User: The target is a DUF1858 domain-containing protein from Lactobacillaceae, possibly just one domain of it, and the binder is a nanobody.

Target: MPTIDLDTPVHDLVAQQPAIVDVMVAMGLDGVTDPKLLNTVGRFMTLRKGAKMKHIAIADLVQQLQAAGFEVQND

Starting nanobody: EVQLVESGGGLVQPGGSLTLSCAASGFTISGFLMAWYRQAPGKKRELVAYITLDGDTEYMKSVKGRFTISRDNAKNSVYLQMNSLRAEDTAVYYCAAYLGFSTLSYWGQGTLVTVSS

A model of the two together, with the target as the first chain:
Amino acid sequence: MPTIDLDTPVHDLVAQQPAIVDVMVAMGLDGVTDPKLLNTVGRFMTLRKGAKMKHIAIADLVQQLQAAGFEVQND
Amino acid sequence: EVQLVESGGGLVQPGGSLTLSCAASGFTISGFLMAWYRQAPGKKRELVAYITLDGDTEYMKSVKGRFTISRDNAKNSVYLQMNSLRAEDTAVYYCAAYLGFSTLSYWGQGTLVTVSS
């Protein structure tokens, strides 16, 4: 079961865990599918910051990641 | 019609300062992540700085401490204060708007900054 750090830049996270893309799109963080955005802003953007911008509670983010088969590291 | 219009570029000596402005029309910037990108001749376009709708900022390493991004939602504008300019800062600077971290984006046409003695 792969482990996710909510503070890893999403550019690096997608490279490490490609399956994360579907969870991110489902949560409205579909910028991960745009290579220009992923390769620029995505080097600073994290799941925690993205959830904040989308007004998603961290608990809900963690639940969706766990449901998709990830463990969350920084709880 | 949606537009982002950059202004404030020009010729400046090393060590000098410039302020870039980006005025938006046809939409309100309040819900958008705003960013400055730059592209030097023969190089790929690179992110300079961004500011989220909540006011959080990030800067590329080479400009941190010298550049400041800010937004004024009432004026529907974004700014880039550039201090201690260096020759390597010479580029066309572009304003971009992203609806959160999503694929919806708008781009300006760019403003040229030349840092030269």

What is the site like?

Advisor: It is mostly helical. The target offers hydrophobic side chains, including Leu37, Val41, Phe44 and Met53, alongside charged Asp30, Lys49 and Lys52. Numbering runs sequentially along each chain, without an antibody scheme. All structures and outcomes here are computed predictions, not measurements. Each variant is compared with its parent, the best design so far.

User: What happens with aspartate 56 to leucine plus tyrosine 98 to phenylalanine?

Advisor: Binder Asp56, in CDR2, forms a salt bridge with target Lys52, and Tyr98, in CDR3, rests against target Leu37. Predicted affinity falls. No reliable pose emerges, but leucine cannot keep the salt bridge, which may contribute.

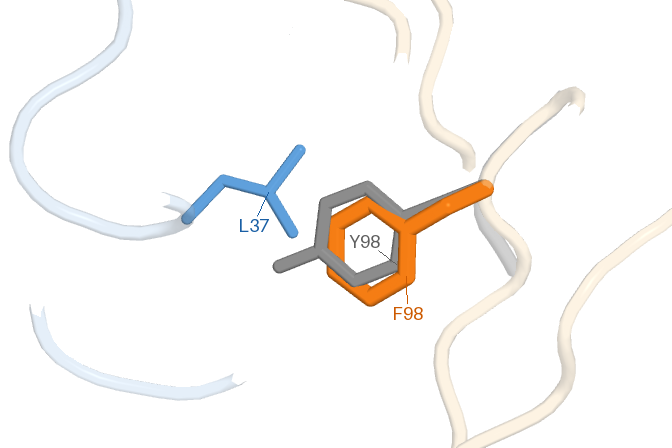
Tyrosine 98 to phenylalanine beside target Leu37, with the old side chain gray, the new one orange and the target blue. Dashes in these pictures mark polar contacts in a single prediction; the text goes by what most predictions agree on, which may be fewer bonds.

User: And leucine 33 to tryptophan with phenylalanine 101 to tyrosine?

Advisor: Leu33, in CDR1, grazes target Val41, Met45 and Met53. Phe101, in CDR3, nestles among target Val10, Leu29, Val32, Leu37, Val41 and Met45, with backbone hydrogen bonds to target Asp30 and Gly31. The pair is predicted to destabilize the complex greatly, and its pose is uncertain. Either larger side chain might crowd the interface.

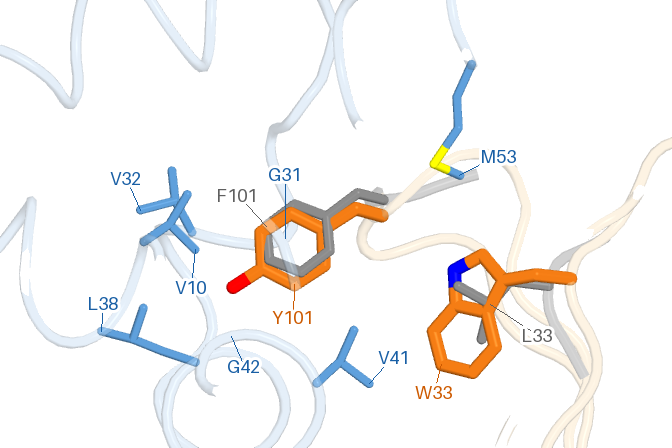
Leucine 33 to tryptophan and phenylalanine 101 to tyrosine, with target residues including Val10, Val32, Val41 and Met53.

User: What about glycine 100 to methionine?

Advisor: Gly100, in CDR3, only brushes target Met53. Predicted affinity falls sharply. There is no dependable pose to inspect, but the loop may need glycine's small size or backbone freedom.

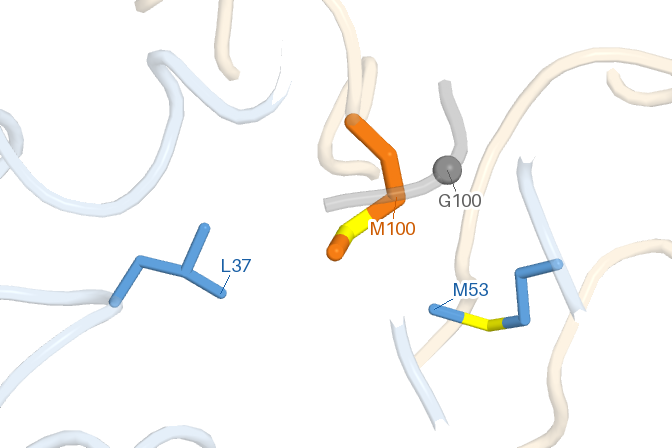
Glycine 100 to methionine, with target Leu37 and Met53.

User: How about aspartate 54 to valine and tyrosine 98 to histidine?

Advisor: Asp54, in CDR2, hardly reaches target Lys52 and Met53, while Tyr98 lies against target Leu37. Predicted affinity rises, and this variant becomes the parent. Val54 packs against both of those neighbors, and His98 keeps the contact with Leu37. Valine plausibly suits methionine and the hydrocarbon stem of lysine, though neither substitution can be credited alone.

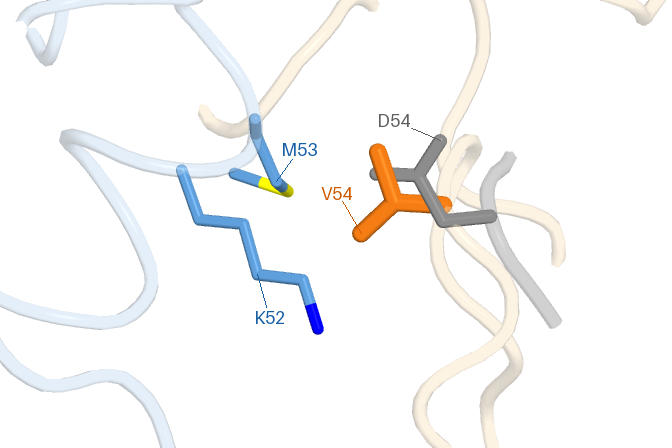
Aspartate 54 to valine, with target Lys52 and Met53.

User: What does leucine 53 to asparagine do?

Advisor: Binder Leu53, in CDR2, leans on target Met53. The substitution is predicted to stabilize the complex greatly, and it joins Val54 and His98 in the parent. Asn53 keeps the packing and adds a hydrogen bond to the backbone of Met53, while binder Phe101 gains contact with target Leu38. The amide probably helps by supplying a polar partner in a side chain of similar size.

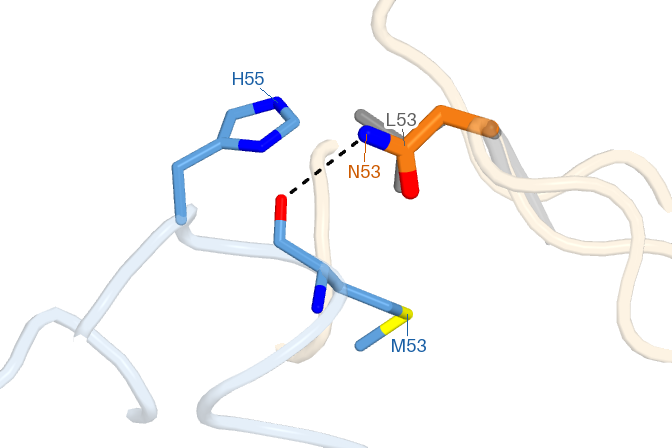
Leucine 53 to asparagine, with target Met53 and His55.

User: And valine 54 to serine with phenylalanine 101 to tyrosine?

Advisor: In this parent, Val54 touches target Lys52 and Phe101 fills its hydrophobic pocket. Predicted affinity falls steeply. Ser54 scarcely meets Lys52. Tyr101 stays in the pocket and hydrogen bonds to the backbone of target Leu37 and Leu38, but binder Thr103 loses its backbone bond to target Asp30, and binder Asn53 loses its packing. The new bonds may not repay burying a hydroxyl, although serine could share the blame.

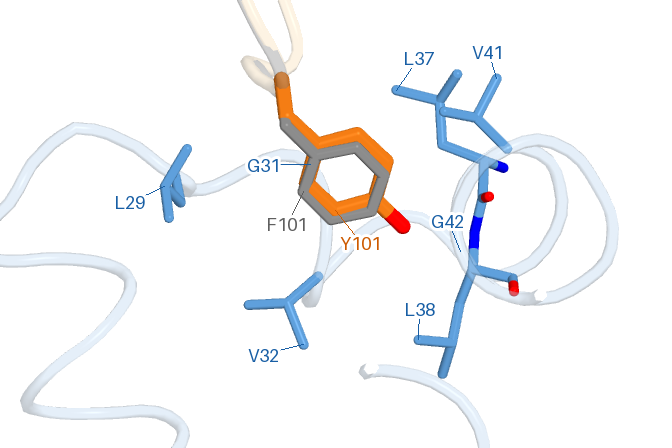
Phenylalanine 101 to tyrosine, with target residues including Leu29, Val32, Leu37 and Leu38.

User: What about histidine 98 to tyrosine plus leucine 99 to aspartate?

Advisor: His98 contacts target Leu37, and its CDR3 neighbor Leu99 has no consistent partner. Predicted affinity is essentially unchanged, so the parent stays. Tyr98 also meets Leu37, Asp99 grazes target Lys54, and binder Tyr37 gains a hydrogen bond to target Thr40. Either ring seems acceptable at 98, unless the two substitutions offset each other.

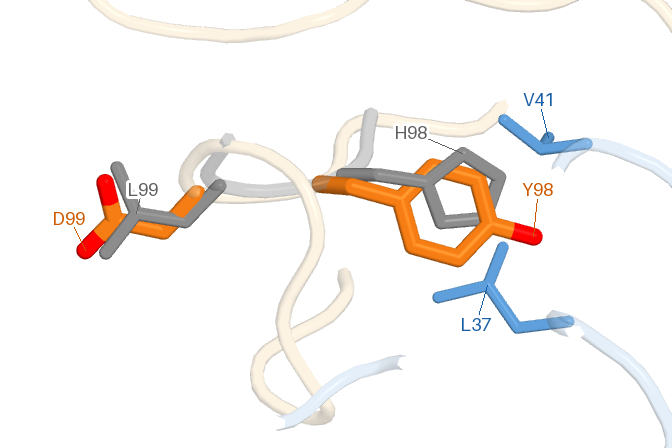
Histidine 98 to tyrosine and leucine 99 to aspartate, with target Leu37 and Val41.

User: How does glutamate 58 to aspartate fare?

Advisor: Glu58, in CDR2, lies against target Phe44 and forms a salt bridge with target Lys49. Predicted affinity holds about level, and the parent keeps glutamate. Asp58 makes both interactions, suggesting that either length of acidic side chain can reach.

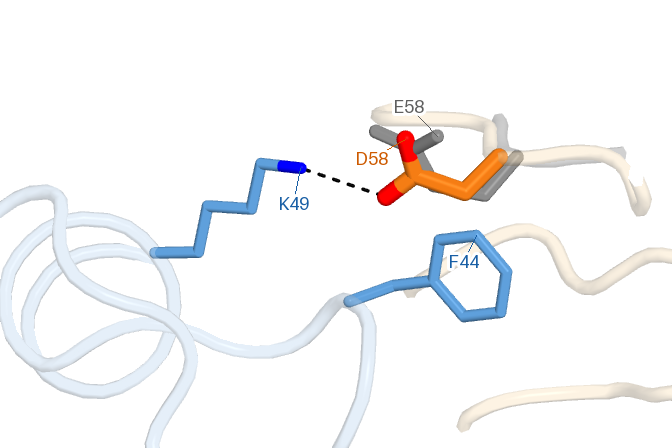
Glutamate 58 to aspartate, with target Phe44 and Lys49.

User: And threonine 52 to tyrosine with aspartate 56 to asparagine?

Advisor: Thr52, in CDR2, touches target Met53, and Asp56 pairs with target Lys52. This variant is predicted to destabilize the complex severely. Tyr52 packs against Met53 and hydrogen bonds to its backbone, but binder Asn53 loses both of those interactions. Asn56 has no steady contact, and binder Val54 no longer packs against Lys52. The ring may displace its neighbors, compounding the lost salt bridge.

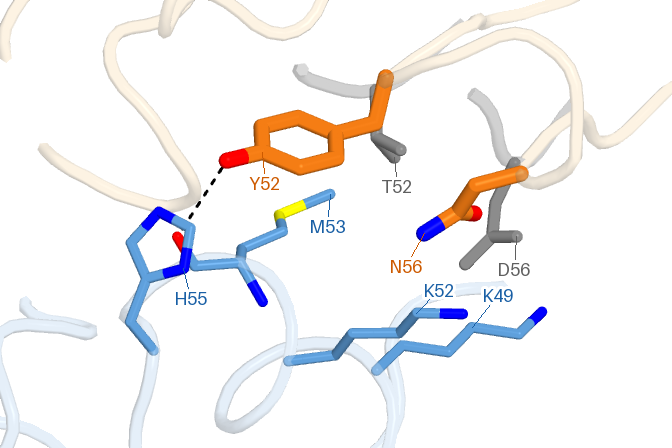
Threonine 52 to tyrosine and aspartate 56 to asparagine, with target Lys49, Lys52, Met53 and His55.

User: What happens with leucine 33 to asparagine?

Advisor: Leu33 makes only glancing contact with target Val41, Met45 and Met53. Predicted affinity falls a long way. Asn33 packs against Met53, but binder Asn53 loses its hold there, and binder Tyr50 loses target Phe44. A polar amide probably fits poorly beside this hydrophobic patch.

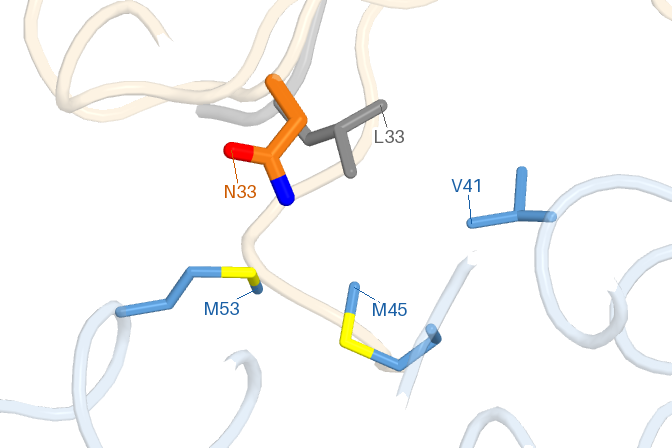
Leucine 33 to asparagine, with target Val41, Met45 and Met53.

User: What about tyrosine 50 to asparagine and asparagine 53 to isoleucine?

Advisor: Tyr50, in CDR2, covers target Val41 and Phe44, while Asn53 bonds to the backbone of target Met53. The pair is predicted to destabilize the complex greatly, leaving no trustworthy pose. It removes both an aromatic surface and a hydrogen-bonding side chain from their partners, and either loss could matter.

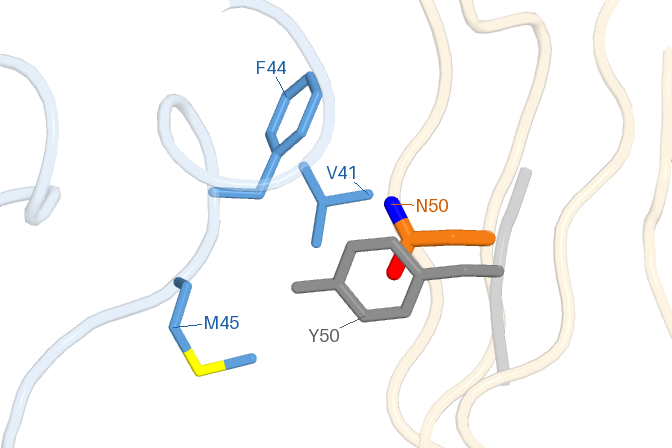
Tyrosine 50 to asparagine, with target Val41, Phe44 and Met45.

User: And asparagine 53 to tyrosine with phenylalanine 101 to lysine?

Advisor: Asn53 holds target Met53, and Phe101 occupies the hydrophobic pocket. Predicted affinity falls sharply, and the binder cannot be placed with confidence. Burying lysine's charge would probably be costly, and tyrosine is unlikely to reproduce the short amide's geometry.

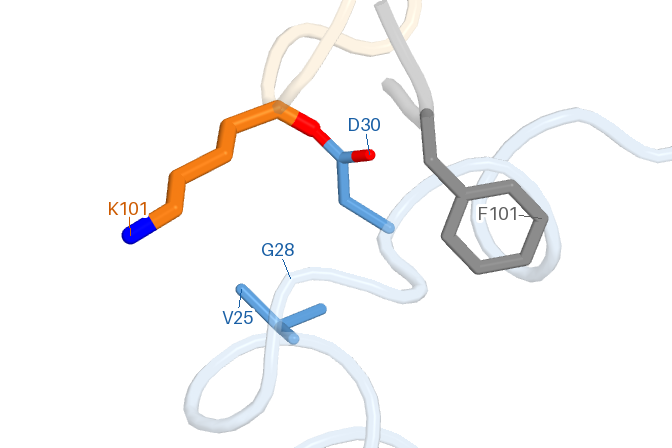
Phenylalanine 101 to lysine, with the old binder laid onto the new pose and target Val25, Gly28 and Asp30 drawn.

User: How about threonine 52 to tryptophan plus phenylalanine 101 to leucine?

Advisor: Thr52 sits against target Met53, and Phe101 reaches pocket residues such as target Val10 and Leu29. The predicted destabilization is large, with no reliable pose. Leucine may underfill the pocket, tryptophan may crowd CDR2, or both.

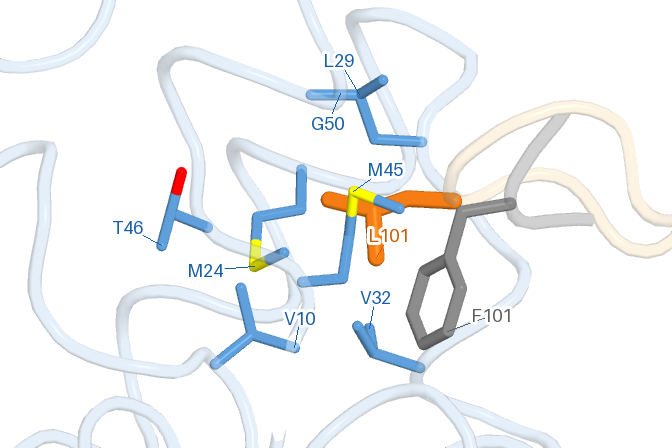
Phenylalanine 101 to leucine, with target residues including Val10, Leu29, Val32 and Met45.

User: What do tyrosine 50 to serine and histidine 98 to glutamine do?

Advisor: Tyr50 contacts target Val41 and Phe44, and His98 contacts target Leu37. Predicted affinity falls steeply. Gln98 still meets Leu37, but Ser50 finds no lasting partner, and binder Phe101 and Thr103 lose their backbone bonds to target Asp30. Losing the ring at 50 seems the likelier cause, though it is not isolated.

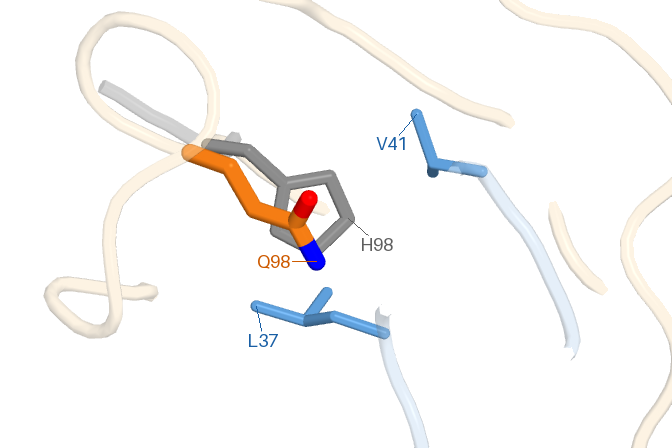
Histidine 98 to glutamine, with target Leu37 and Val41.

User: And serine 102 to aspartate?

Advisor: Ser102, in CDR3, lightly touches target Gly28, Asp30, Gly31 and Leu37. The substitution is predicted to destabilize the complex. Asp102 puts a negative charge near Asp30, and binder Thr103 loses its hydrogen bonds to that residue. Repulsion between the carboxylates is the likely explanation.

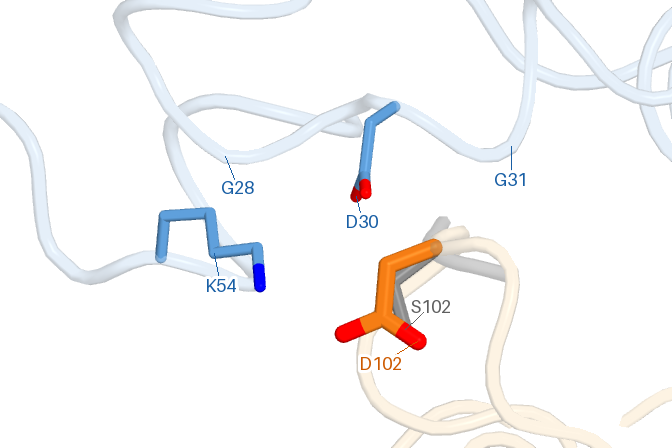
Serine 102 to aspartate, with target Gly28, Asp30, Gly31 and Lys54.

User: What about asparagine 53 to isoleucine with glycine 100 to serine?

Advisor: Asn53 hydrogen bonds to target Met53, which Gly100 just brushes. Predicted affinity falls greatly, and the pose is unresolved. Isoleucine cannot make the side-chain hydrogen bond, and even serine may be too large at 100, but their effects cannot be separated.

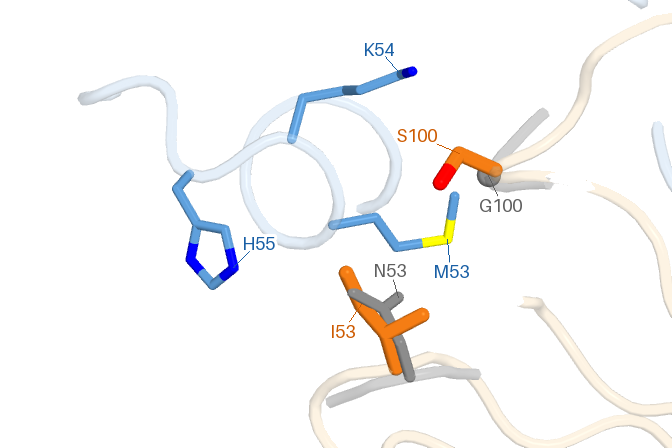
Asparagine 53 to isoleucine and glycine 100 to serine, with target Met53, Lys54 and His55.

User: How does leucine 33 to phenylalanine fare?

Advisor: Leu33 skims target Val41, Met45 and Met53. The substitution is predicted to destabilize the complex severely. Phe33 packs more fully against the same residues, so the contacts do not explain the result.

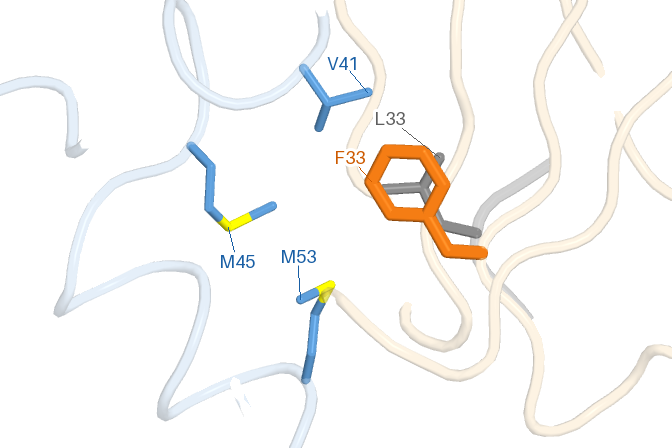
Leucine 33 to phenylalanine, with target Val41, Met45 and Met53.

User: And leucine 33 to valine?

Advisor: The parent's Leu33 has those same light contacts. Predicted affinity falls sharply, although Val33 packs against target Met53. Since smaller, larger and polar replacements all fare much worse, leucine's particular shape and hydrophobicity may support the surrounding interface.

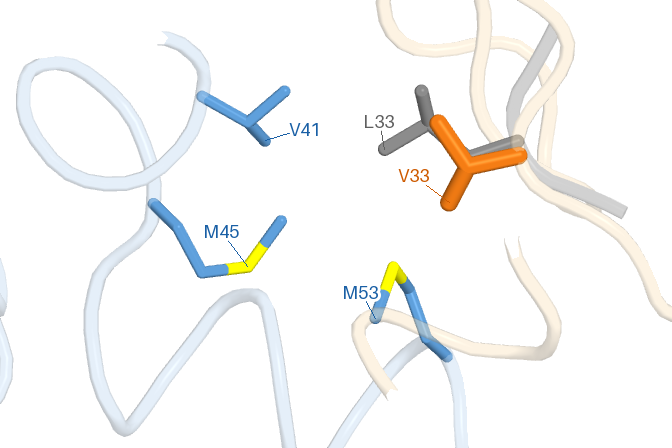
Leucine 33 to valine, with target Val41, Met45 and Met53.

User: Which design comes out best overall?

Advisor: It is the one combining leucine 53 to asparagine, aspartate 54 to valine and tyrosine 98 to histidine. Its predicted affinity is far above that of the start, and its interface is modelled with confidence.

Best design: EVQLVESGGGLVQPGGSLTLSCAASGFTISGFLMAWYRQAPGKKRELVAYITNVGDTEYMKSVKGRFTISRDNAKNSVYLQMNSLRAEDTAVYYCAAHLGFSTLSYWGQGTLVTVSS

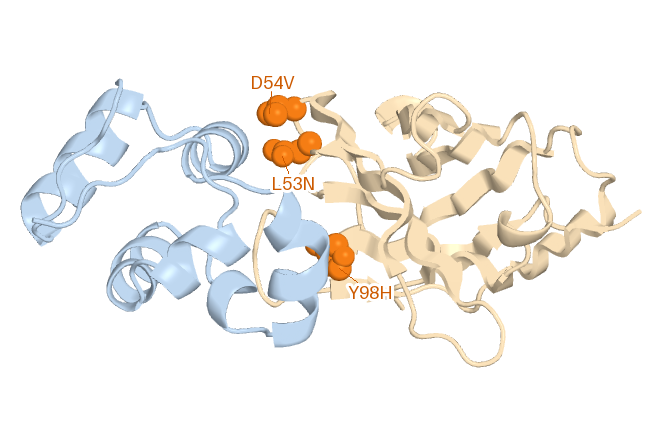
The whole complex, with the target pale blue, the binder pale orange and side chains that differ from the start as orange spheres.

User: What does this target want from a binder?

Advisor: The predictions favor phenylalanine at binder position 101, filling the hydrophobic pocket while its backbone bonds to target Asp30 and Gly31. Around it, they favor glycine at 100, no negative charge at 102, and Thr103 bonding to Asp30. Histidine or tyrosine at 98 can cover target Leu37.

In CDR2, they favor an aromatic Tyr50 over target Val41 and Phe44, a compact Thr52, and Asn53 bonding to the backbone of target Met53, the clearest single gain. Val54 and acidic Asp56 meet target Lys52, and either acid at 58 pairs with target Lys49. From the framework, Tyr37 and Leu47 add packing around target Thr40.

The predictions argue against replacing binder Leu33 or Gly100, however slight their contacts look. They also disfavor bulky rings at 52 and replacements of Tyr50, Asp56 or Phe101, though that evidence comes from paired substitutions. An added contact or hydrogen bond does not ensure higher predicted affinity, especially when neighboring residues lose theirs.